The binder covered a patch of strands and loops on a peptidase A1 domain-containing protein from Perkinsus olseni, where aromatic and aliphatic side chains lay within a charged rim. Every structure and binding outcome here was predicted, and none was measured.

Target sequence: MAMNIPAIFGFIGLLVGCRADKLVRLAISQDRALPGLLTSERLFARLNVDNEDVKAAENPTGELILGGEDKSKYKGSLKFVKVVHKEDQSIMISGYYVGDISHDPITLSVTSHFNTVDSFLQLPIDHKKEIIRLLTTQGTKPLAIAEQYGFLRISCDDSKYLPSLTFLLKGSELETVPLKIQPASYTIRLSTKMCILRMEFRDNGTWSLGLPALIGFYHLYDWDRSRIGIAEVK

Starting minibinder, 71 residues: MQEKKNFIKNLRYSTNINALRLLQFLDDLKEATGGEYAEEIEEIMKEVEEIGKKLYRIFIRIEKILEKAMQ

Here is the predicted structure of the unmutated complex.
């Protein structure tokens, strides 16, 4: 049963207070929402999804780590993104681009959040035409993308030519933090020939960083400093 | 309410993904049967497509009700 943010915070506060010097590891699945699990040292191991197994791709699992950082779970150093609202751990997206490098990224100033219970990126419909255009032109060859039931569809043979999608996040220390989402993270194989993209375009203006933005990343939720640390998982 | 919103969205994804899988299976079946049953299979595919469209619209309407109820 999912709890609202105040109840989750109160419960987690008691646990952390009793075990501040020990790591607590909780299994998580996509059907549980744990946004705003907050400690000064809270860690969040990301969901691992194997796109070769459709059943696993629909129900990814991961690990929530409480009470401290686990450096063995990620490569390099954490890049910290600024949290603009503690209650929901929302962050700012300052732009995005498609492909390896953009001379003219699309500039934004929007709030967003990491959504552990959504299999899809949620994007505003007024960006749909441009994002589809970029997806079909910024890969390694021109591509065709169809649409059915709100899903973007592509031949799985063509999915290897898709470009990366990079969100530019507002860092806590004057840095722009790029969050690069590879095609393998934003595609699902439905059959030997059919793939769909984990992107949904809605008319409610929402930017939500669902599963494609979580796969392959380690998160540290640093409540005391209002920031989220991000690194690639080992 | 957030729990209900999460449930119905995931049910929509699952339902419409399975409709797509069924359509792909039917398209493969036309080839596997050497075209002998192509017309009948295409009629079934049209029915699946229509059902999938209706279900998609129903799910979106339910999700909008939940969004309003959470305001």
């Amino acid at each position: 049963m999912a709890m609202n943010i105040p109840a989750i915070f109160g419960f987690i506060g008691l646990l952390v207070g009793c075990r501040a010097d020990k790591l607590v590891r909780l299994a998580i699945s996509q059907d549980r929402a744990l946004p705003g699990l907050l400690t000064s040292e809270r860690l969040f191991a990301r969901l691992n999804v194997d796109n070769e197994d459709v059943k696993a791709a629909e129900n990814p699992t991961g690990e929530l780590i409480l009470g401290g950082e686990d450096k063995s779970k990620y490569k390099g150093s954490l890049k910290f993104v600024k949290v603009v609202h503690k209650e929901d751990q929302s962050i700012m997206i300052s732009g995005y681009y498609v492909g390896d490098i953009s001379h003219d990224p699309i500039t934004l100033s929007v709030t967003s959040h990491f959504n552990t219970v959504d299999s899809f990126l949620q994007l505003p419909i007024d960006h749909k035409k441009e994002i589809i255009r970029l997806l079909t032109t910024q890969g390694t060859k021109p591509l065709a993308i169809a649409e059915q039931y709100g899903f973007l569809r592509i031949s799985c043979d063509d999915s290897k030519y898709l470009p990366s999608l990079t969100f530019l996040l507002k860092g806590s220390e004057l840095e722009t933090v790029p969050l690069k989402i590879q095609p393998a993270s934003y595609t699902i194989r439905l059959s030997t020939k059919m793939c769909i993209l984990r992107m949904e375009f809605r008319d409610n203006g929402t930017w939500s960083l669902g599963l494609p933005a979580l796969i392959g990343f380690y998160h540290l939720y640093d409540w005391d400093r209002s920031r989220i640390g991000i690194a690639e998982v080992k | 309410m957030q729990e209900k919103k999460n449930f119905i969205k995931n049910l929509r994804y699952s339902t419409n993904i399975n409709a797509l899988r069924l359509l792909q299976f039917l398209d493969d079946l036309k080839e596997a049967t050497g075209g002998e049953y192509a017309e009948e299979i295409e009629e079934i595919m049209k029915e699946v497509e229509e059902i999938g469209k209706k279900l998609y619209r129903i799910f979106i309407r339910i999700e909008k009700i939940l969004e309003k109820a959470m305001q």

From the binder's first helix, Y13, I17 and L20 covered a hydrophobic surface that included target F120, F151, L190 and I196. The second helix ran past target Y149 and formed salt bridges with target R202 and D203.

## Trial 1: positions 24 and 52

Q to E at position 24, with G to A at position 52, was a predicted loss against the starting design. In the first helix, E24 kept the contact with target M194 and added a hydrogen bond to target S191. In the second, A52 rested against target Y149, which glycine had only grazed. However, binder R21 lost its packing against target L190, and binder E49 its backbone hydrogen bond to target Y149. These losses may have outweighed the new contacts.

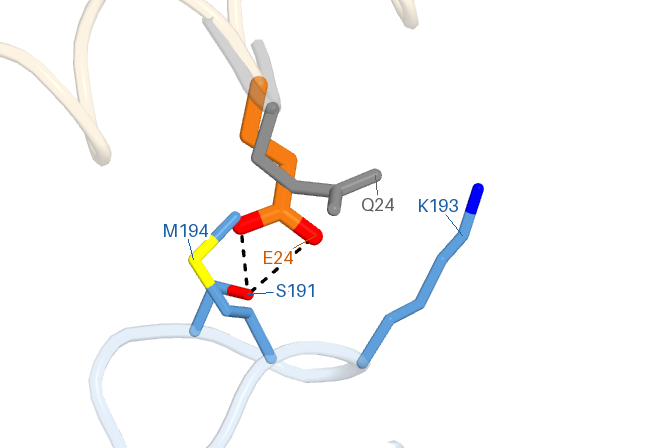
Q to E at position 24, with the old side chain gray, the new one orange, and target S191, K193 and M194 blue. In every panel, a dashed line is a polar contact in that particular model; the text follows the consensus of the predictions, so the two can differ.

## Trial 2: positions 48 and 52

V to F at position 48 and G to F at position 52 were together predicted to be severely damaging. Both original residues lay just within reach of target Y149, and the mutant could not be placed reliably. Two added rings may have been too bulky there.

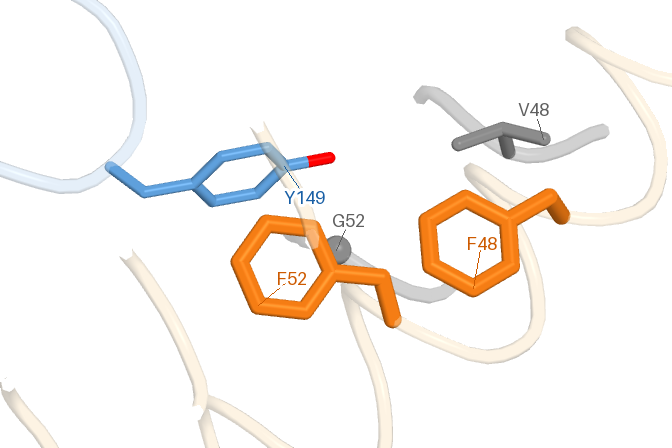
V to F at position 48 and G to F at position 52, beside target Y149.

## Trial 3: position 52

On its own, G to M at position 52 was expected to hurt greatly. Again, no dependable binding arrangement emerged. Every design that replaced this glycine fared worse, suggesting that its missing side chain left room for target Y149.

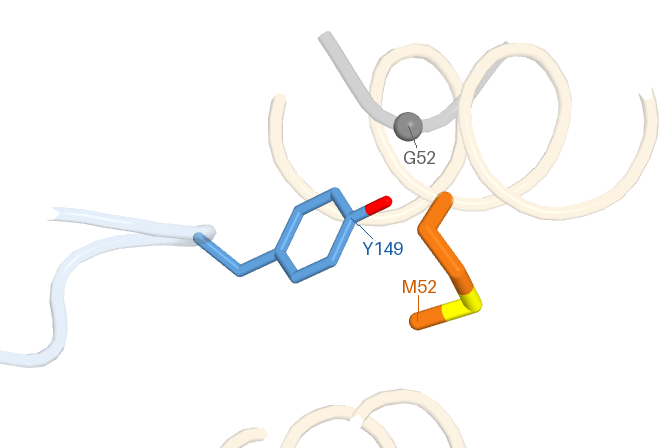
G to M at position 52, beside target Y149.

## Trial 4: positions 10 and 53

N to K at position 10, with K to E at position 53, was predicted to be advantageous, and both mutations were carried forward in the best design so far. Binder N10 had only brushed target V117, whereas K10 formed a salt bridge with target D31. Binder E53 gave up most of lysine's contact with target Y149. The new charge pair is a plausible explanation, although neither mutation was tested alone.

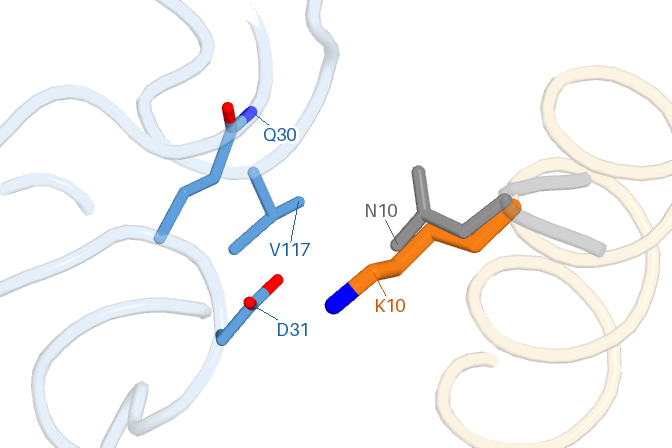
N to K at position 10, near target Q30, D31 and V117.

## Trial 5: position 12

R to N at position 12 brought a large predicted loss against the best design so far. The arginine had paired with target E200, despite the nearby positive charge of target R202. With asparagine, the binder's placement became uncertain, perhaps because a short, neutral side chain could not replace that salt bridge.

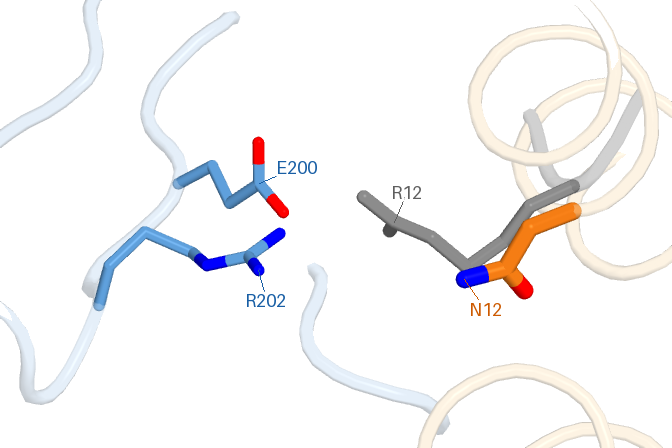
R to N at position 12, near target E200 and R202.

## Trial 6: positions 20 and 56

The design with L to Y at position 20 and Y to H at position 56 was expected to be a much weaker binder. Binder Y20 exchanged leucine's contacts with target F151 and M194 for target R153 and I196, while binder H56 hydrogen-bonded to the backbone of target Y149. Binder I17, R21 and Q24 all lost contacts, so the larger ring at position 20 may have disturbed the first helix's fit, though the histidine could also have contributed.

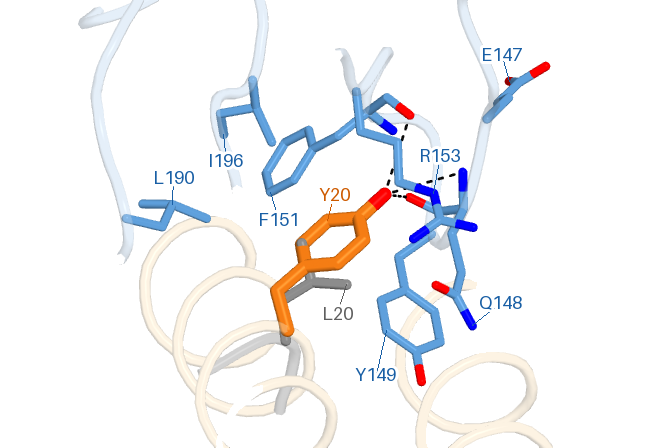
L to Y at position 20, among target Y149, F151, R153, L190 and I196.

## Trial 7: position 49

E to R at position 49 was predicted to be tolerated, but was not kept. The backbone hydrogen bond to target Y149 survived the charge reversal, probably because it depended little on the binder's side chain.

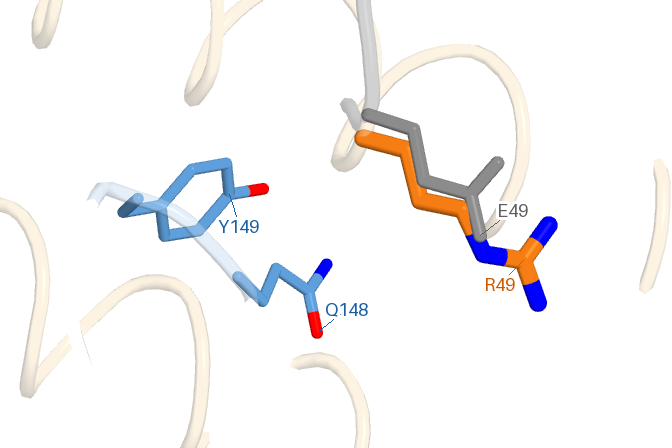
E to R at position 49, near target Q148 and Y149.

## Trial 8: position 13

Y to R at position 13 was predicted to be harmless, and tyrosine stayed. It had hydrogen-bonded to target D118, Q122 and E200 while lying against target F120 and F151. Arginine touched both rings and formed salt bridges with both acids. Its long stem and charged tip apparently served the same mixed surface.

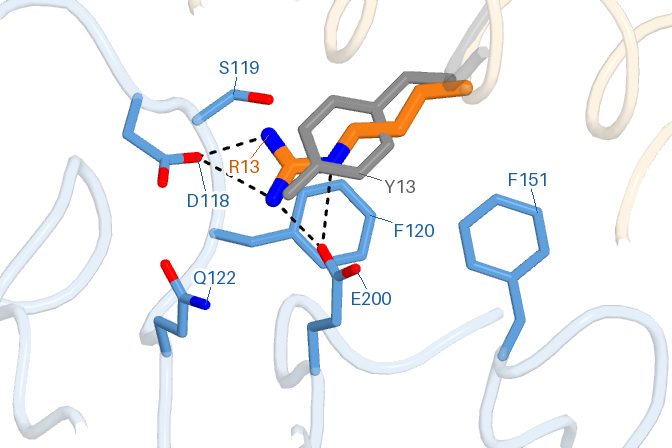
Y to R at position 13, among target D118, F120, Q122, F151 and E200.

## Trial 9: position 17

I to Y at position 17 was predicted to be very harmful. Tyrosine retained isoleucine's contacts with target F151, L190 and I196 and added target F120, so the contacts alone did not explain the result. A flat ring may have suited this hydrophobic site less well than a compact, branched chain.

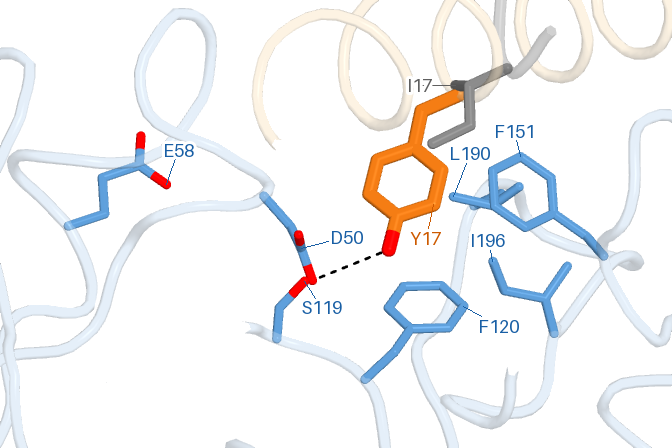
I to Y at position 17, among target F120, F151, L190 and I196.

## Trial 10: positions 9 and 10

Combining K to E at position 9 with K to Y at position 10 gave a large predicted loss. The lysines' salt bridges to target D118 and D31 disappeared. Binder E9 paired with target R202 instead, and binder Y10 found no lasting partner. The binder shifted, and its E63 lost the bridge to target R202. Positive charge here probably helped to hold the helix in place.

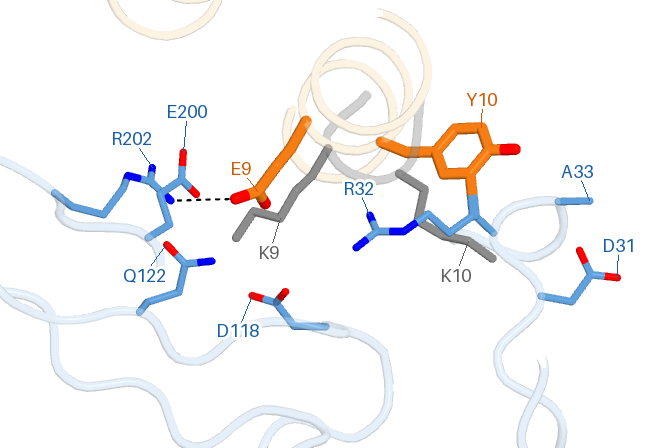
K to E at position 9 and K to Y at position 10, near target D31, D118 and R202.

## Trial 11: positions 12 and 13

R to K at position 12, with Y to I at position 13, was expected to hurt badly. Lysine preserved the bridge to target E200. Isoleucine still touched target F120, but lost target F151 and all of tyrosine's hydrogen bonds. That makes position 13 the likelier cause, though the paired mutations leave this unproven.

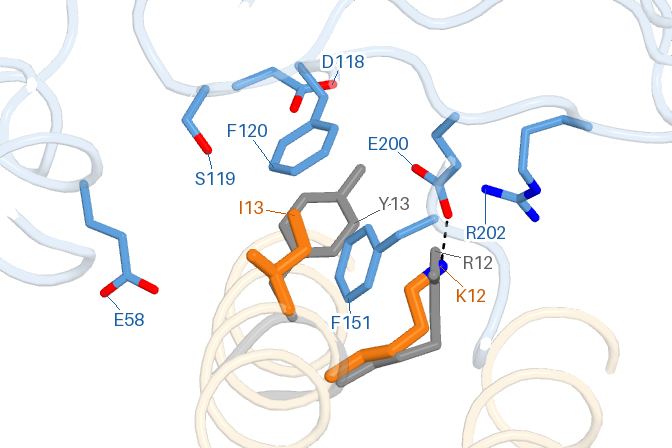
R to K at position 12 and Y to I at position 13, near target D118, F120, F151 and E200.

## Trial 12: positions 12 and 48

R to L at position 12 and V to Q at position 48 were jointly predicted to be highly damaging. No reliable complex was obtained. Leucine cannot form arginine's salt bridge with target E200, which echoes trial 5, but an effect of the glutamine could not be excluded.

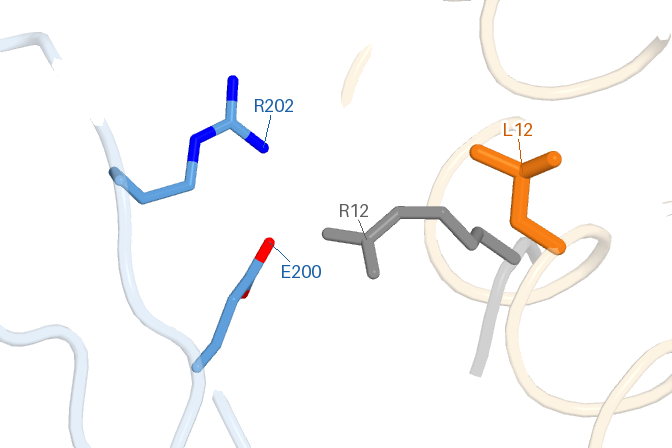
R to L at position 12, near target E200 and R202.

## Trial 13: position 16

N to L at position 16 was a predicted gain and joined the best design so far. Both side chains lay against target Y149 and F151. Leucine is similar in size but nonpolar, so it probably covered these rings without the cost of burying an amide. Elsewhere, binder Q24 gained contact with target K193, and binder A19 lost contact with target Y149.

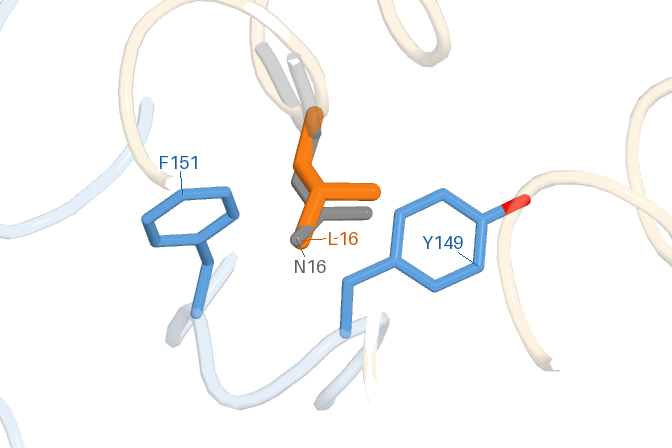
N to L at position 16, against target Y149 and F151.

## Trial 14: position 17

With I to W at position 17, the design was expected to be a weaker binder. Tryptophan kept isoleucine's partners and also reached target V54, E58, F120 and I188, so touching more residues was no guarantee of improvement. The penalty was smaller than tyrosine's had been, which argues against size as the only explanation.

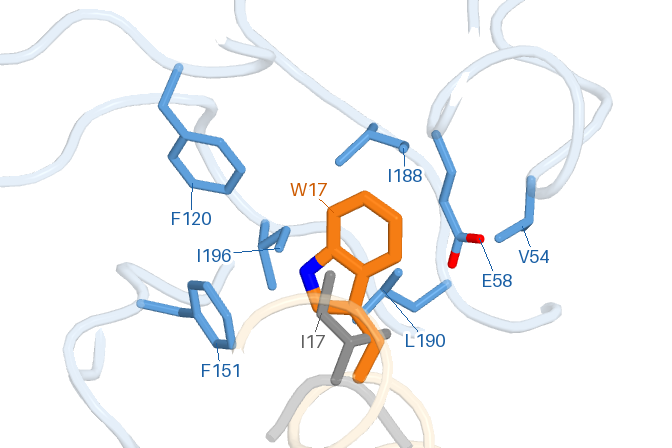
I to W at position 17, among target V54, E58, F120, F151, I188, L190 and I196.

## Trial 15: positions 16 and 21

L to N at position 16, with R to M at position 21, was predicted to be harmful. Methionine still lay against target L190, but lost arginine's hydrogen bond to that residue's backbone and its salt bridge with target E58. Returning asparagine to target Y149 and F151 also undid the gain of trial 13, so the cost at position 21 remained unclear.

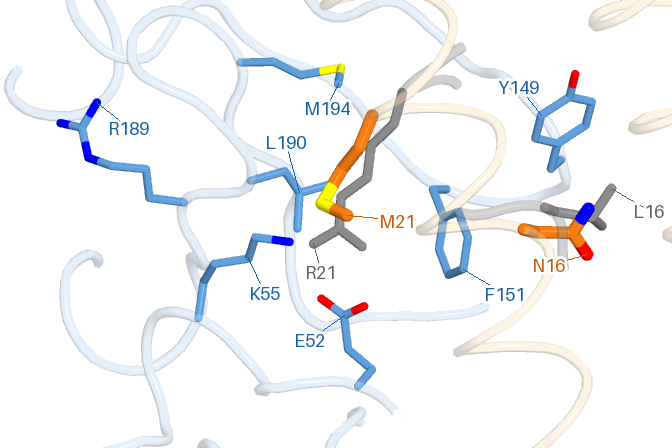
L to N at position 16 and R to M at position 21, near target Y149, F151 and L190.

## Trial 16: positions 48 and 49

V to Y at position 48 and E to R at position 49 were predicted to be tolerated together, and neither was kept. Tyrosine, like valine, scarcely reached target Y149, and arginine maintained the backbone hydrogen bond to it. Since position 48 accepted a ring, position 52 was the likelier source of trouble in trial 2.

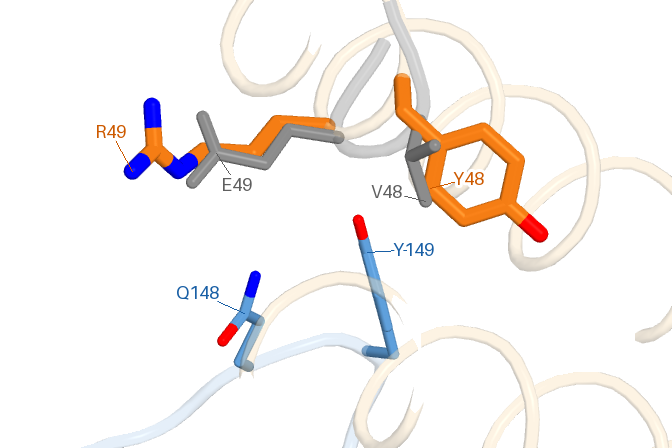
V to Y at position 48 and E to R at position 49, near target Q148 and Y149.

## The resulting design

The best design overall carried N to K at position 10, N to L at position 16 and K to E at position 53. It was expected to be a much stronger binder than the starting design, and its interface was predicted with confidence.

Final sequence: MQEKKNFIKKLRYSTLINALRLLQFLDDLKEATGGEYAEEIEEIMKEVEEIGEKLYRIFIRIEKILEKAMQ

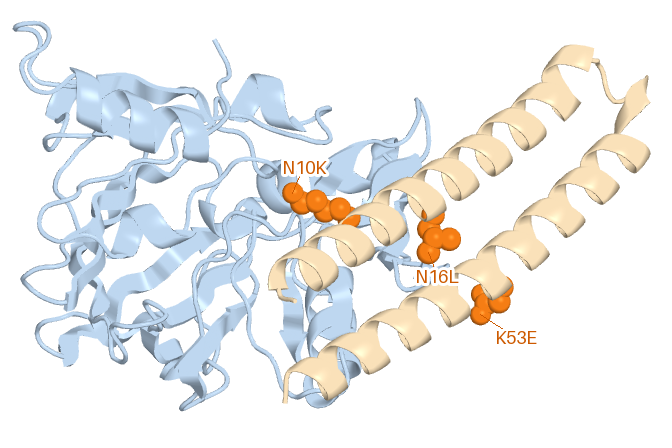
The final complex, with the target pale blue, the binder pale orange and the mutated side chains as orange spheres.

The predictions favored a first helix with aliphatic side chains at positions 16, 17 and 20, covering target F151 and its hydrophobic neighbors. They favored positive charges at binder positions 9, 10 and 12, facing target D118, D31 and E200. At position 13, they favored a side chain that combined packing with polar bonding, as tyrosine and arginine did.

Binder positions 48 and 49 allowed some variation. The changes to avoid were aromatic rings at position 17 and probably 20, removal of the positive charges facing the target's acids, and replacement of the glycine at position 52.